# A nanobody interface with cobalt-precorrin-2 C(20)-methyltransferase

The target was a Bacteroidaceae cobalt-precorrin-2 C(20)-methyltransferase, an enzyme of vitamin B12 biosynthesis. The site lay toward its C terminus, largely in loops. All structures and effects on binding were computed, and none was tested experimentally.

Target sequence: MSPIQFVSLGPGEAELITLKGLKALQNADCIFCPETPVRDGHSLSRAADIMLRLDIPANRIRRFSLPMSKQRTDALNAYDQVYAAALSLHHAGKKVAIVAEGDAGFYSSVHYIYEKLQAAGIPVEQIAGIPAFIAAGARGGLHIASQEERLTVIPGITTAEEIERLIQSQNTVVIMKLSQCTDEVHRCIRLHPEYDYRYFENVGTPQEKYISDGQQLETLRFPYFSLLIIRHNGF

Starting nanobody: QLQLVESGGGLVQAGGSMRLSCAASGTYDIIIMGWHRQAPGKQRELVAKITDDITLYDDSVKGRFTISRDNTKNTVYLQMNSLKVEDTAVYYCAALLRSNTNFAYWGQGTQVTVSS

Backbone model:
């Protein structure tokens, strides 16, 4: 029996999927793909959009809704339903894929399903992809980290003092989910206008936004799907 | 183009005082001015910086050094008191303009030598 494959789609641009990921999707009988309900009764799925641009047949794509709520139990229930469906299809001899945006091993919520399948003795495989901050570095023409520099990725909550300490210890700082630390990032920019701030929204999509001027960020309200790369600028 | 001219360096005995000055050419919207130093064989390091709102000092000089600007904001000073041999370095003035915060302007540097 073939393993259930966790396939990384990359950050949004269809050409940033790996050849191995693409082949896994082309060979799958069923592909589980997240979607987010929107107000007008529509659903939005960037993962589905990527796969359709890669000519994956829509009838192989099974979407599942992620709740918009803060309730952890609602999200876990959605993933438990995917787990049960994937397990059933696998026992029926079907080739199953579960997709993740970016990289499936990097702050990916589908890893919950991966662990449950593995604990049930089901063979699982993870196929790597390009996380959003790597694609952001390419978009900005950045050498994200060089020589002895270290890299710290912060998944949302932080303080201006934490950022300062990291920068002063030769770290590049990547912050995801900036809406969770907006005030502290604004404060960091006021205290350290000399740092190199590179700000991105929706990297790898037509709606991509890039700002390299830290002063423009000082009053900007950050959406959830935003990221910031901060580097020492020699000052 | 913005030019920074340092003055005030030289030789001083440990425990002594010295004041550095740095004048910016022309009229520019300077958001930060600061002093960095480079001791032999070491990387250049921040000593102190000043904006309209704050001053910040490296821990090694806190309480001994004072950064200030004149009323025109064209000149920055570094008053250095209780000097130690470890303060021996080339001191560089630096500035950032509001028009380009990704590029720092640097002076030529002035030697400060603290003898025991």
């Amino acid at each position: 029996m073939s393993p259930i494959q966790f396939v990384s789609l990359g950050p949004g641009e269809a050409e940033l999927i790996t050849l191995k990921g693409l082949k896994a999707l082309q060979n799958a009988d069923c592909i589980f793909c997240p979607e987010t309900p929107v107000r007008d009764g529509h659903s939005l799925s960037r993962a589905a959009d990527i796969m359709l641009r890669l000519d994956i047949p829509a009838n192989r794509i099974r979407r599942f809704s992620l709740p918009m709520s803060k309730q952890r139990t609602d999200a876990l229930n959605a993933y438990d339903q995917v787990y049960a469906a994937a397990l059933s299809l696998h026992h029926a001899g079907k080739k199953v894929a579960i997709v993740a945006e970016g990289d499936a091993g990097f702050y990916s919520s589908v890893h919950y399903i991966y662990e449950k399948l593995q604990a049930a003795g089901i063979p699982v495989e993870q196929i790597a992809g390009i996380p959003a901050f790597i694609a952001a570095g390419a978009r900005g023409g950045l050498h994200i980290a060089s020589q002895e520099e270290r890299l710290t990725v912060i998944p949302g909550i932080t303080t201006a003092e934490e950022i300062e300490r990291l920068i002063q210890s030769q770290n590049t700082v990547v912050i995801m989910k900036l809406s969770q630390c907006t005030d502290e990032v604004h404060r960091c920019i006021r205290l350290h206008p000399e740092y190199d701030y590179r700000y991105f929204e929706n990297v790898g999509t037509p709606q991509e936004k890039y700002i390299s001027d830290g002063q423009q960020l000082e009053t900007l309200r950050f959406p959830y799907f935003s990221l910031l790369i901060i580097r020492h600028n020699g000052f | 183009q913005l030019q920074l001219v340092e003055s005030g360096g030289g030789l001083v005995q440990a425990g002594g005082s010295m004041r550095l000055s740095c004048a910016a050419s022309g009229t520019y919207d300077i958001i930060i001015m600061g002093w960095h130093r480079q001791a032999p064989g070491k990387q250049r390091e921040l000593v102190a910086k000043i904006t309209d709102d704050i001053t910040l000092y490296d821990d090694s000089v806190k309480g001994r050094f004072t950064i200030s600007r004149d009323n025109t904001k064209n000149t920055v000073y570094l008053q250095m008191n209780s000097l130690k041999v470890e303060d021996t370095a080339v001191y560089y003035c630096a500035a950032l303009l509001r028009s380009n915060t990704n590029f720092a302007y640097w002076g030529q540097g002035t030697q400060v030598t603290v003898s025991s």

Numbering is sequential along each chain and follows no antibody scheme. Each step altered the template, the best design up to that point.

## The binder's CDR3 and CDR2 loops

The starting template had no reliable docked position, so its contacts were unknown. The first step, R98N in CDR3, pushed predicted binding downward. The variant could not be placed reliably either, leaving the cause open.

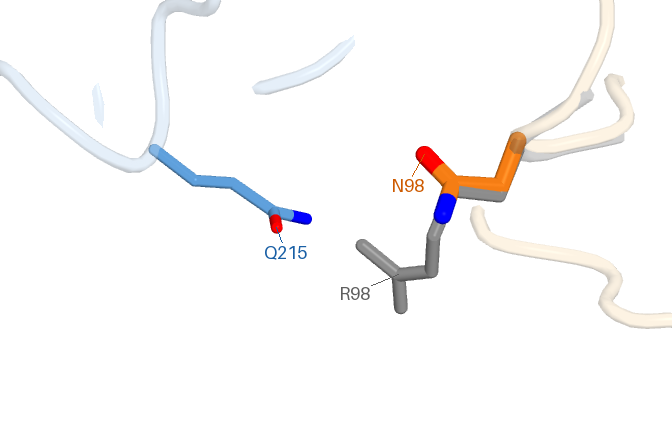
R98N near target Q215, with the old binder laid onto the new pose (old side chain gray, new orange, target residues blue). These views use one predicted model apiece and draw its polar contacts as dashes; the text goes by what most predictions agree on, which may be fewer bonds.

R98H+N102D changed the same position and another in CDR3. Predicted affinity after these substitutions was reduced. There was again no dependable geometry to explain why.

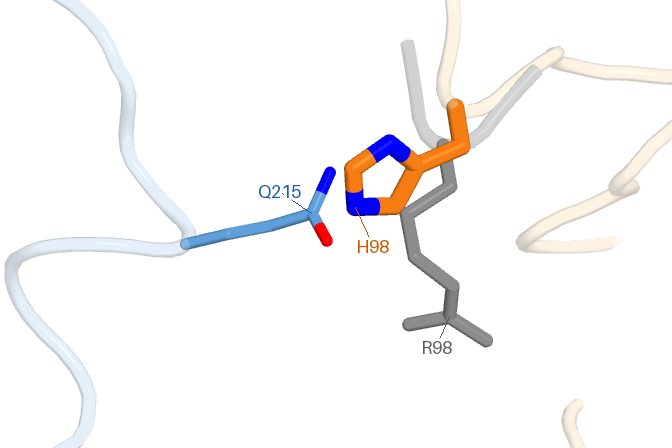
R98H with target Q215.

I54D replaced a hydrophobic CDR2 side chain with an acid. Its computed effect was unfavorable for binding. Docking remained uncertain, and the starting design stayed the template.

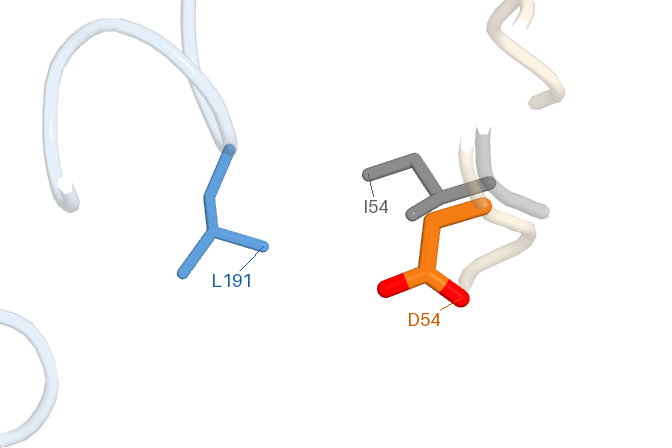
I54D with target L191.

## Around target H192, P193 and E194

T51V+L96I exchanged a hydroxyl for a methyl group in CDR2 and moved a side-chain branch in CDR3, at positions with no established contacts. The effect on predicted binding was strongly positive, and the variant became the template. In the now well-defined complex, binder V51 rested on target P193, and binder I96 on target E194 and F235. Nonpolar, β-branched side chains plausibly suited the proline and phenyl rings, although neither substitution could be credited alone.

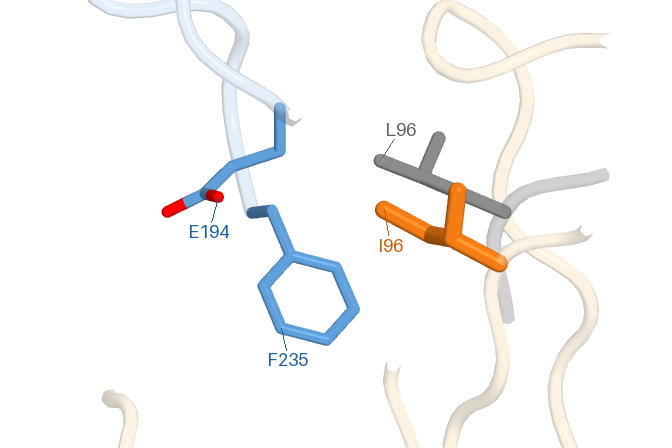
L96I with target E194 and F235.

K49A+I54L altered CDR2. Binder K49 had formed a hydrogen bond to target H192 and a salt bridge with E194 while lying against F235, and binder I54 had touched target L191. Modelled with the target, the variant was seemingly a far weaker binder, without a settled position. Loss of the lysine's polar bonds was a likely cause, but the reshaped side chain at 54 may have contributed.

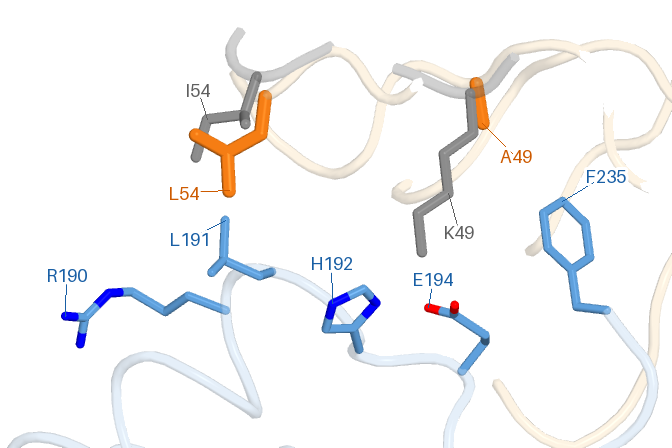
K49A+I54L laid onto the earlier pose, with target R190, L191, H192, E194 and F235.

L56T, at a CDR2 residue that only grazed target H192, seemed to diminish predicted affinity greatly. The threonine brushed target E164, while binder T101 lost its packing and hydrogen bond with target P193. The slight local contacts hardly explained so large an effect; the binder may have shifted as a whole.

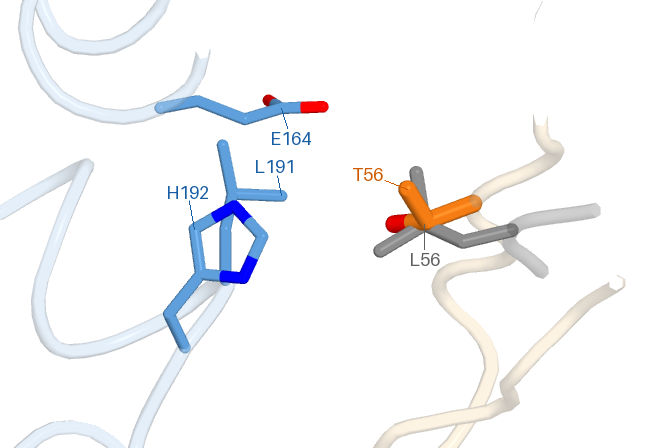
L56T with target E164, L191 and H192.

I96L+T101N changed two CDR3 residues. Binder I96 had lain against target E194 and F235, and binder T101 had touched target P193 and hydrogen-bonded to its backbone. The pair drove predicted binding sharply downward and left no trustworthy complex. Both substitutions removed β-branching, which may have helped shape the loop.

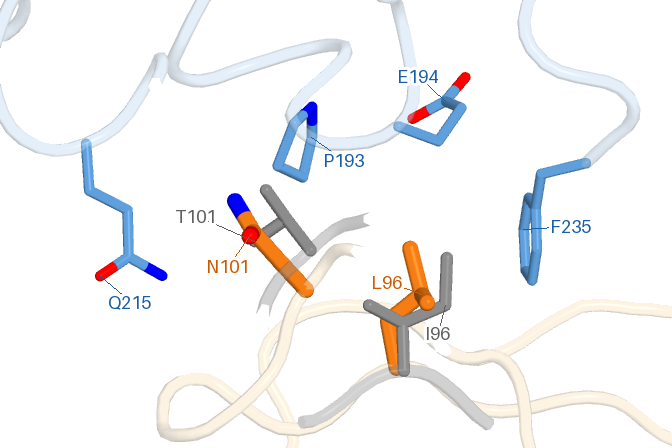
I96L+T101N with target P193, E194, Q215 and F235.

I96R+T101M placed longer side chains at those same contacts. Computed affinity was greatly reduced, and the binding position was again unresolved. Arginine might have been expected to pair with target E194, but both new residues were perhaps too long, and methionine lacked threonine's hydroxyl.

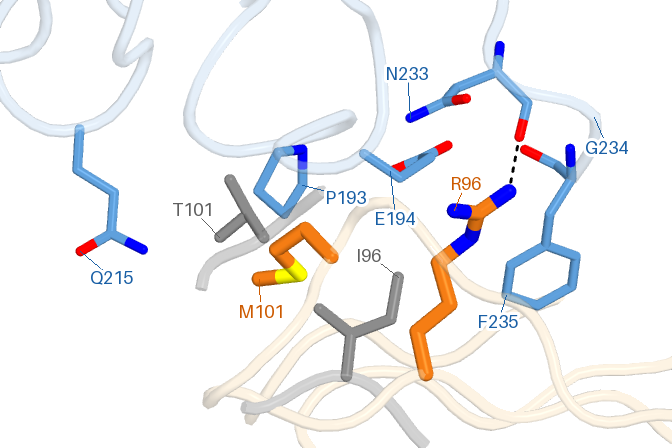
I96R+T101M with target P193, E194, Q215 and N233 to F235.

I32L+F103K came next. Binder I32 in CDR1 had contacted target P193, E194 and F235, whereas binder F103 in CDR3 had no persistent partner. This step registered as favorable for predicted binding, and both substitutions entered the template. Binder L32 kept the same partners, and binder K103 grazed target N233. Binder K49 added packing against target E194, and the backbone of binder N102 gained a hydrogen bond to target N233. The gain may have reflected better seating of the loops, through either substitution or both.

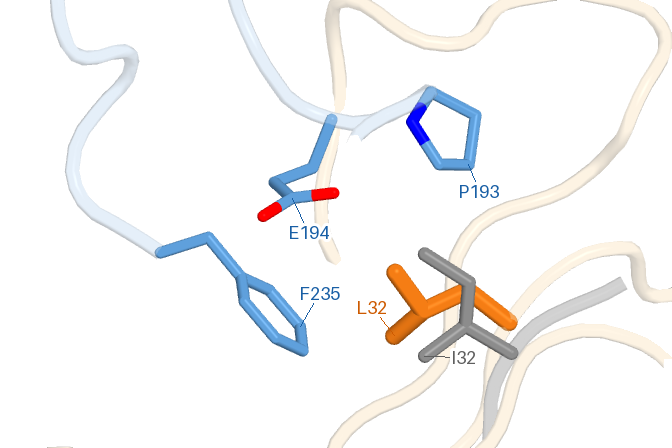
I32L with target P193, E194 and F235.

T101S removed a methyl group from a residue that now touched target Q215 and still bonded to the P193 backbone. The effect on modelled binding was negative. Serine kept the Q215 contact but lost the hydrogen bond, and binder N102 traded its bond with target N233 for one to the backbone of target S212. The methyl group had probably helped orient the hydroxyl.

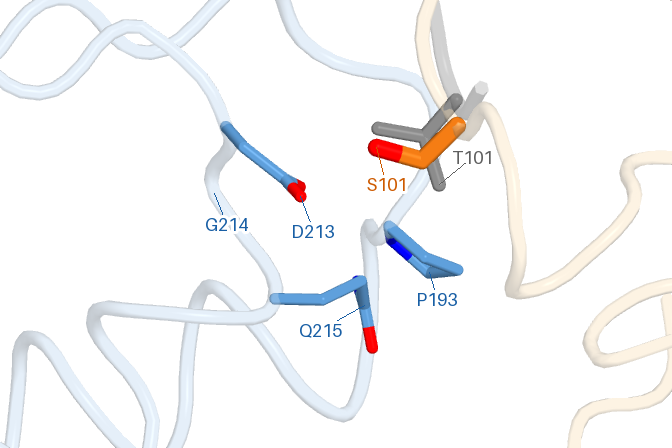
T101S with target P193, D213, G214 and Q215.

## The target's terminal F235

A94I enlarged a binder side chain already touching target F235. In the model, this variant appeared to be a stronger binder, and it became the template. Binder I94 kept that contact and framework W106 joined it, although binder L32 left F235 and binder N102 lost its backbone bond to target N233. Fuller hydrophobic packing around the ring presumably outweighed those losses.

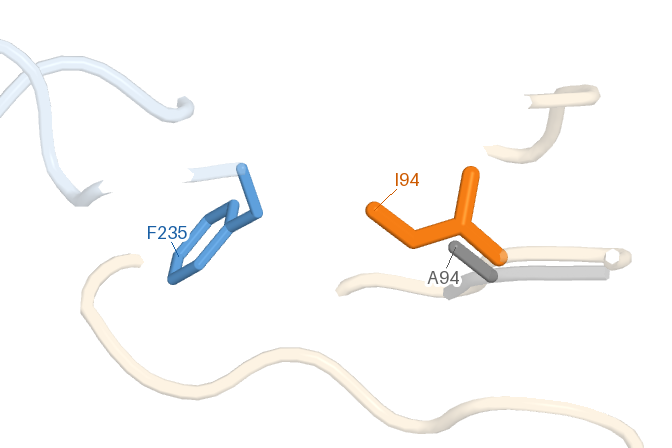
A94I with target F235.

I54M+A104W, at residues that had touched target L191 and F235 respectively, appeared to cut predicted affinity severely. Binder M54 lay against target R190 instead. Binder W104 reached target E194, N233 and F235, and the backbone bond from binder N102 returned, but binder I94 and I96 both lost F235. The indole may have crowded them out, though its effect could not be separated from the methionine's.

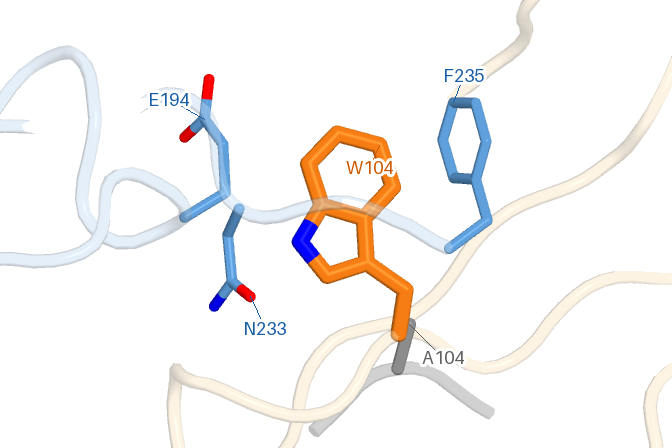
A104W with target E194, N233 and F235.

V51Q+A104Y replaced the valine resting on target P193 and the alanine beside target F235. It sent predicted binding steeply downward, with no convincing docked arrangement. A polar amide against proline, another bulky ring at binder position 104, or both could have been responsible.

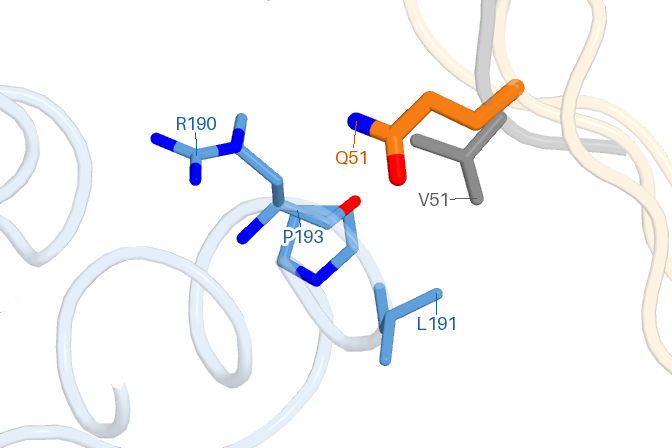
V51Q laid onto the earlier pose, with target R190, L191 and P193.

## The target segment from L191 to E194

L32H introduced an imidazole where the binder's leucine had met target P193 and E194. Predicted affinity afterward was much lower, and the binder could no longer be placed with confidence. A rigid, polar ring probably fitted poorly where both leucine and isoleucine had been accommodated.

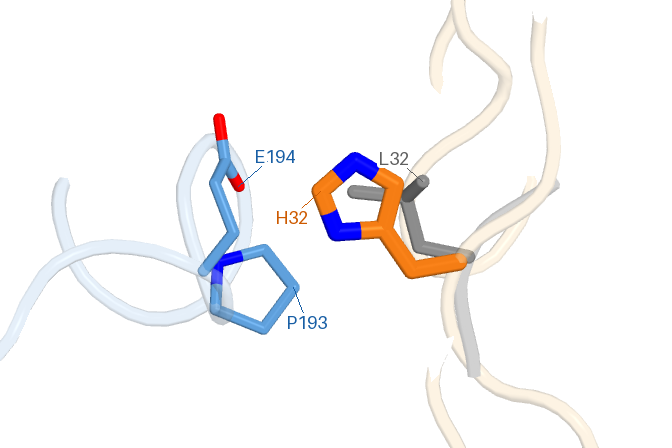
L32H laid onto the earlier pose, with target P193 and E194.

I54E+L56T changed two CDR2 residues that by then both rested on target L191. The computed effect was highly unfavorable for binding. Binder E54 still touched L191, but binder T56 had no lasting contact. Polar groups presumably made a poor cover for the target's leucine. Because L56T alone had been costly on an earlier template, the glutamate's share remained uncertain.

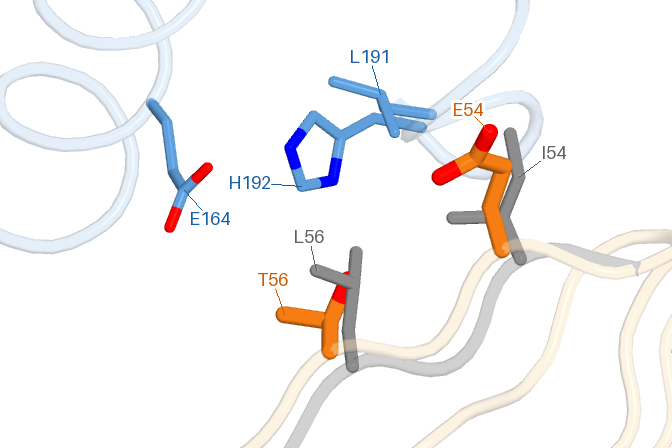
I54E+L56T with target E164, L191 and H192.

## The interface as a whole

The best design in the series carried I32L+T51V+A94I+L96I+F103K. It ranked far above the start in predicted binding and had a confidently modelled interface.

Final nanobody: QLQLVESGGGLVQAGGSMRLSCAASGTYDIILMGWHRQAPGKQRELVAKIVDDITLYDDSVKGRFTISRDNTKNTVYLQMNSLKVEDTAVYYCIAILRSNTNKAYWGQGTQVTVSS

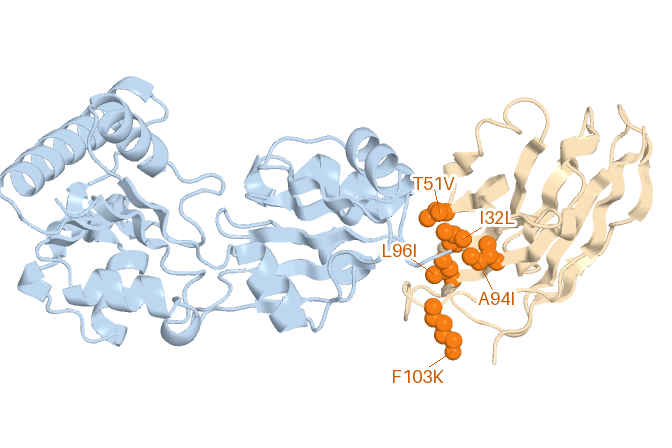
The final complex, with the target pale blue, the binder pale orange and side chains differing from the start as orange spheres.

The predictions favored aliphatic cover for three target residues. L191 was met by binder I54 and L56, and P193 by binder I31, L32 and V51. Target F235 was met by binder I94, I96 and a small A104, together with the framework rings of H36 and W106.

The favored polar contacts came from a lysine at binder position 49, bonded to target H192, E194 and the L191 backbone, and a threonine at 101, bonded to the target's P193 backbone. Binder N102 added a hydrogen bond to target N233.

The predictions disfavored histidine at binder position 32, threonine at 56 and serine at 101. With less certainty, since the evidence came from paired substitutions, they also argued against removing K49, replacing I96, placing polar side chains at 51 or 54, and putting large aromatic rings at 104.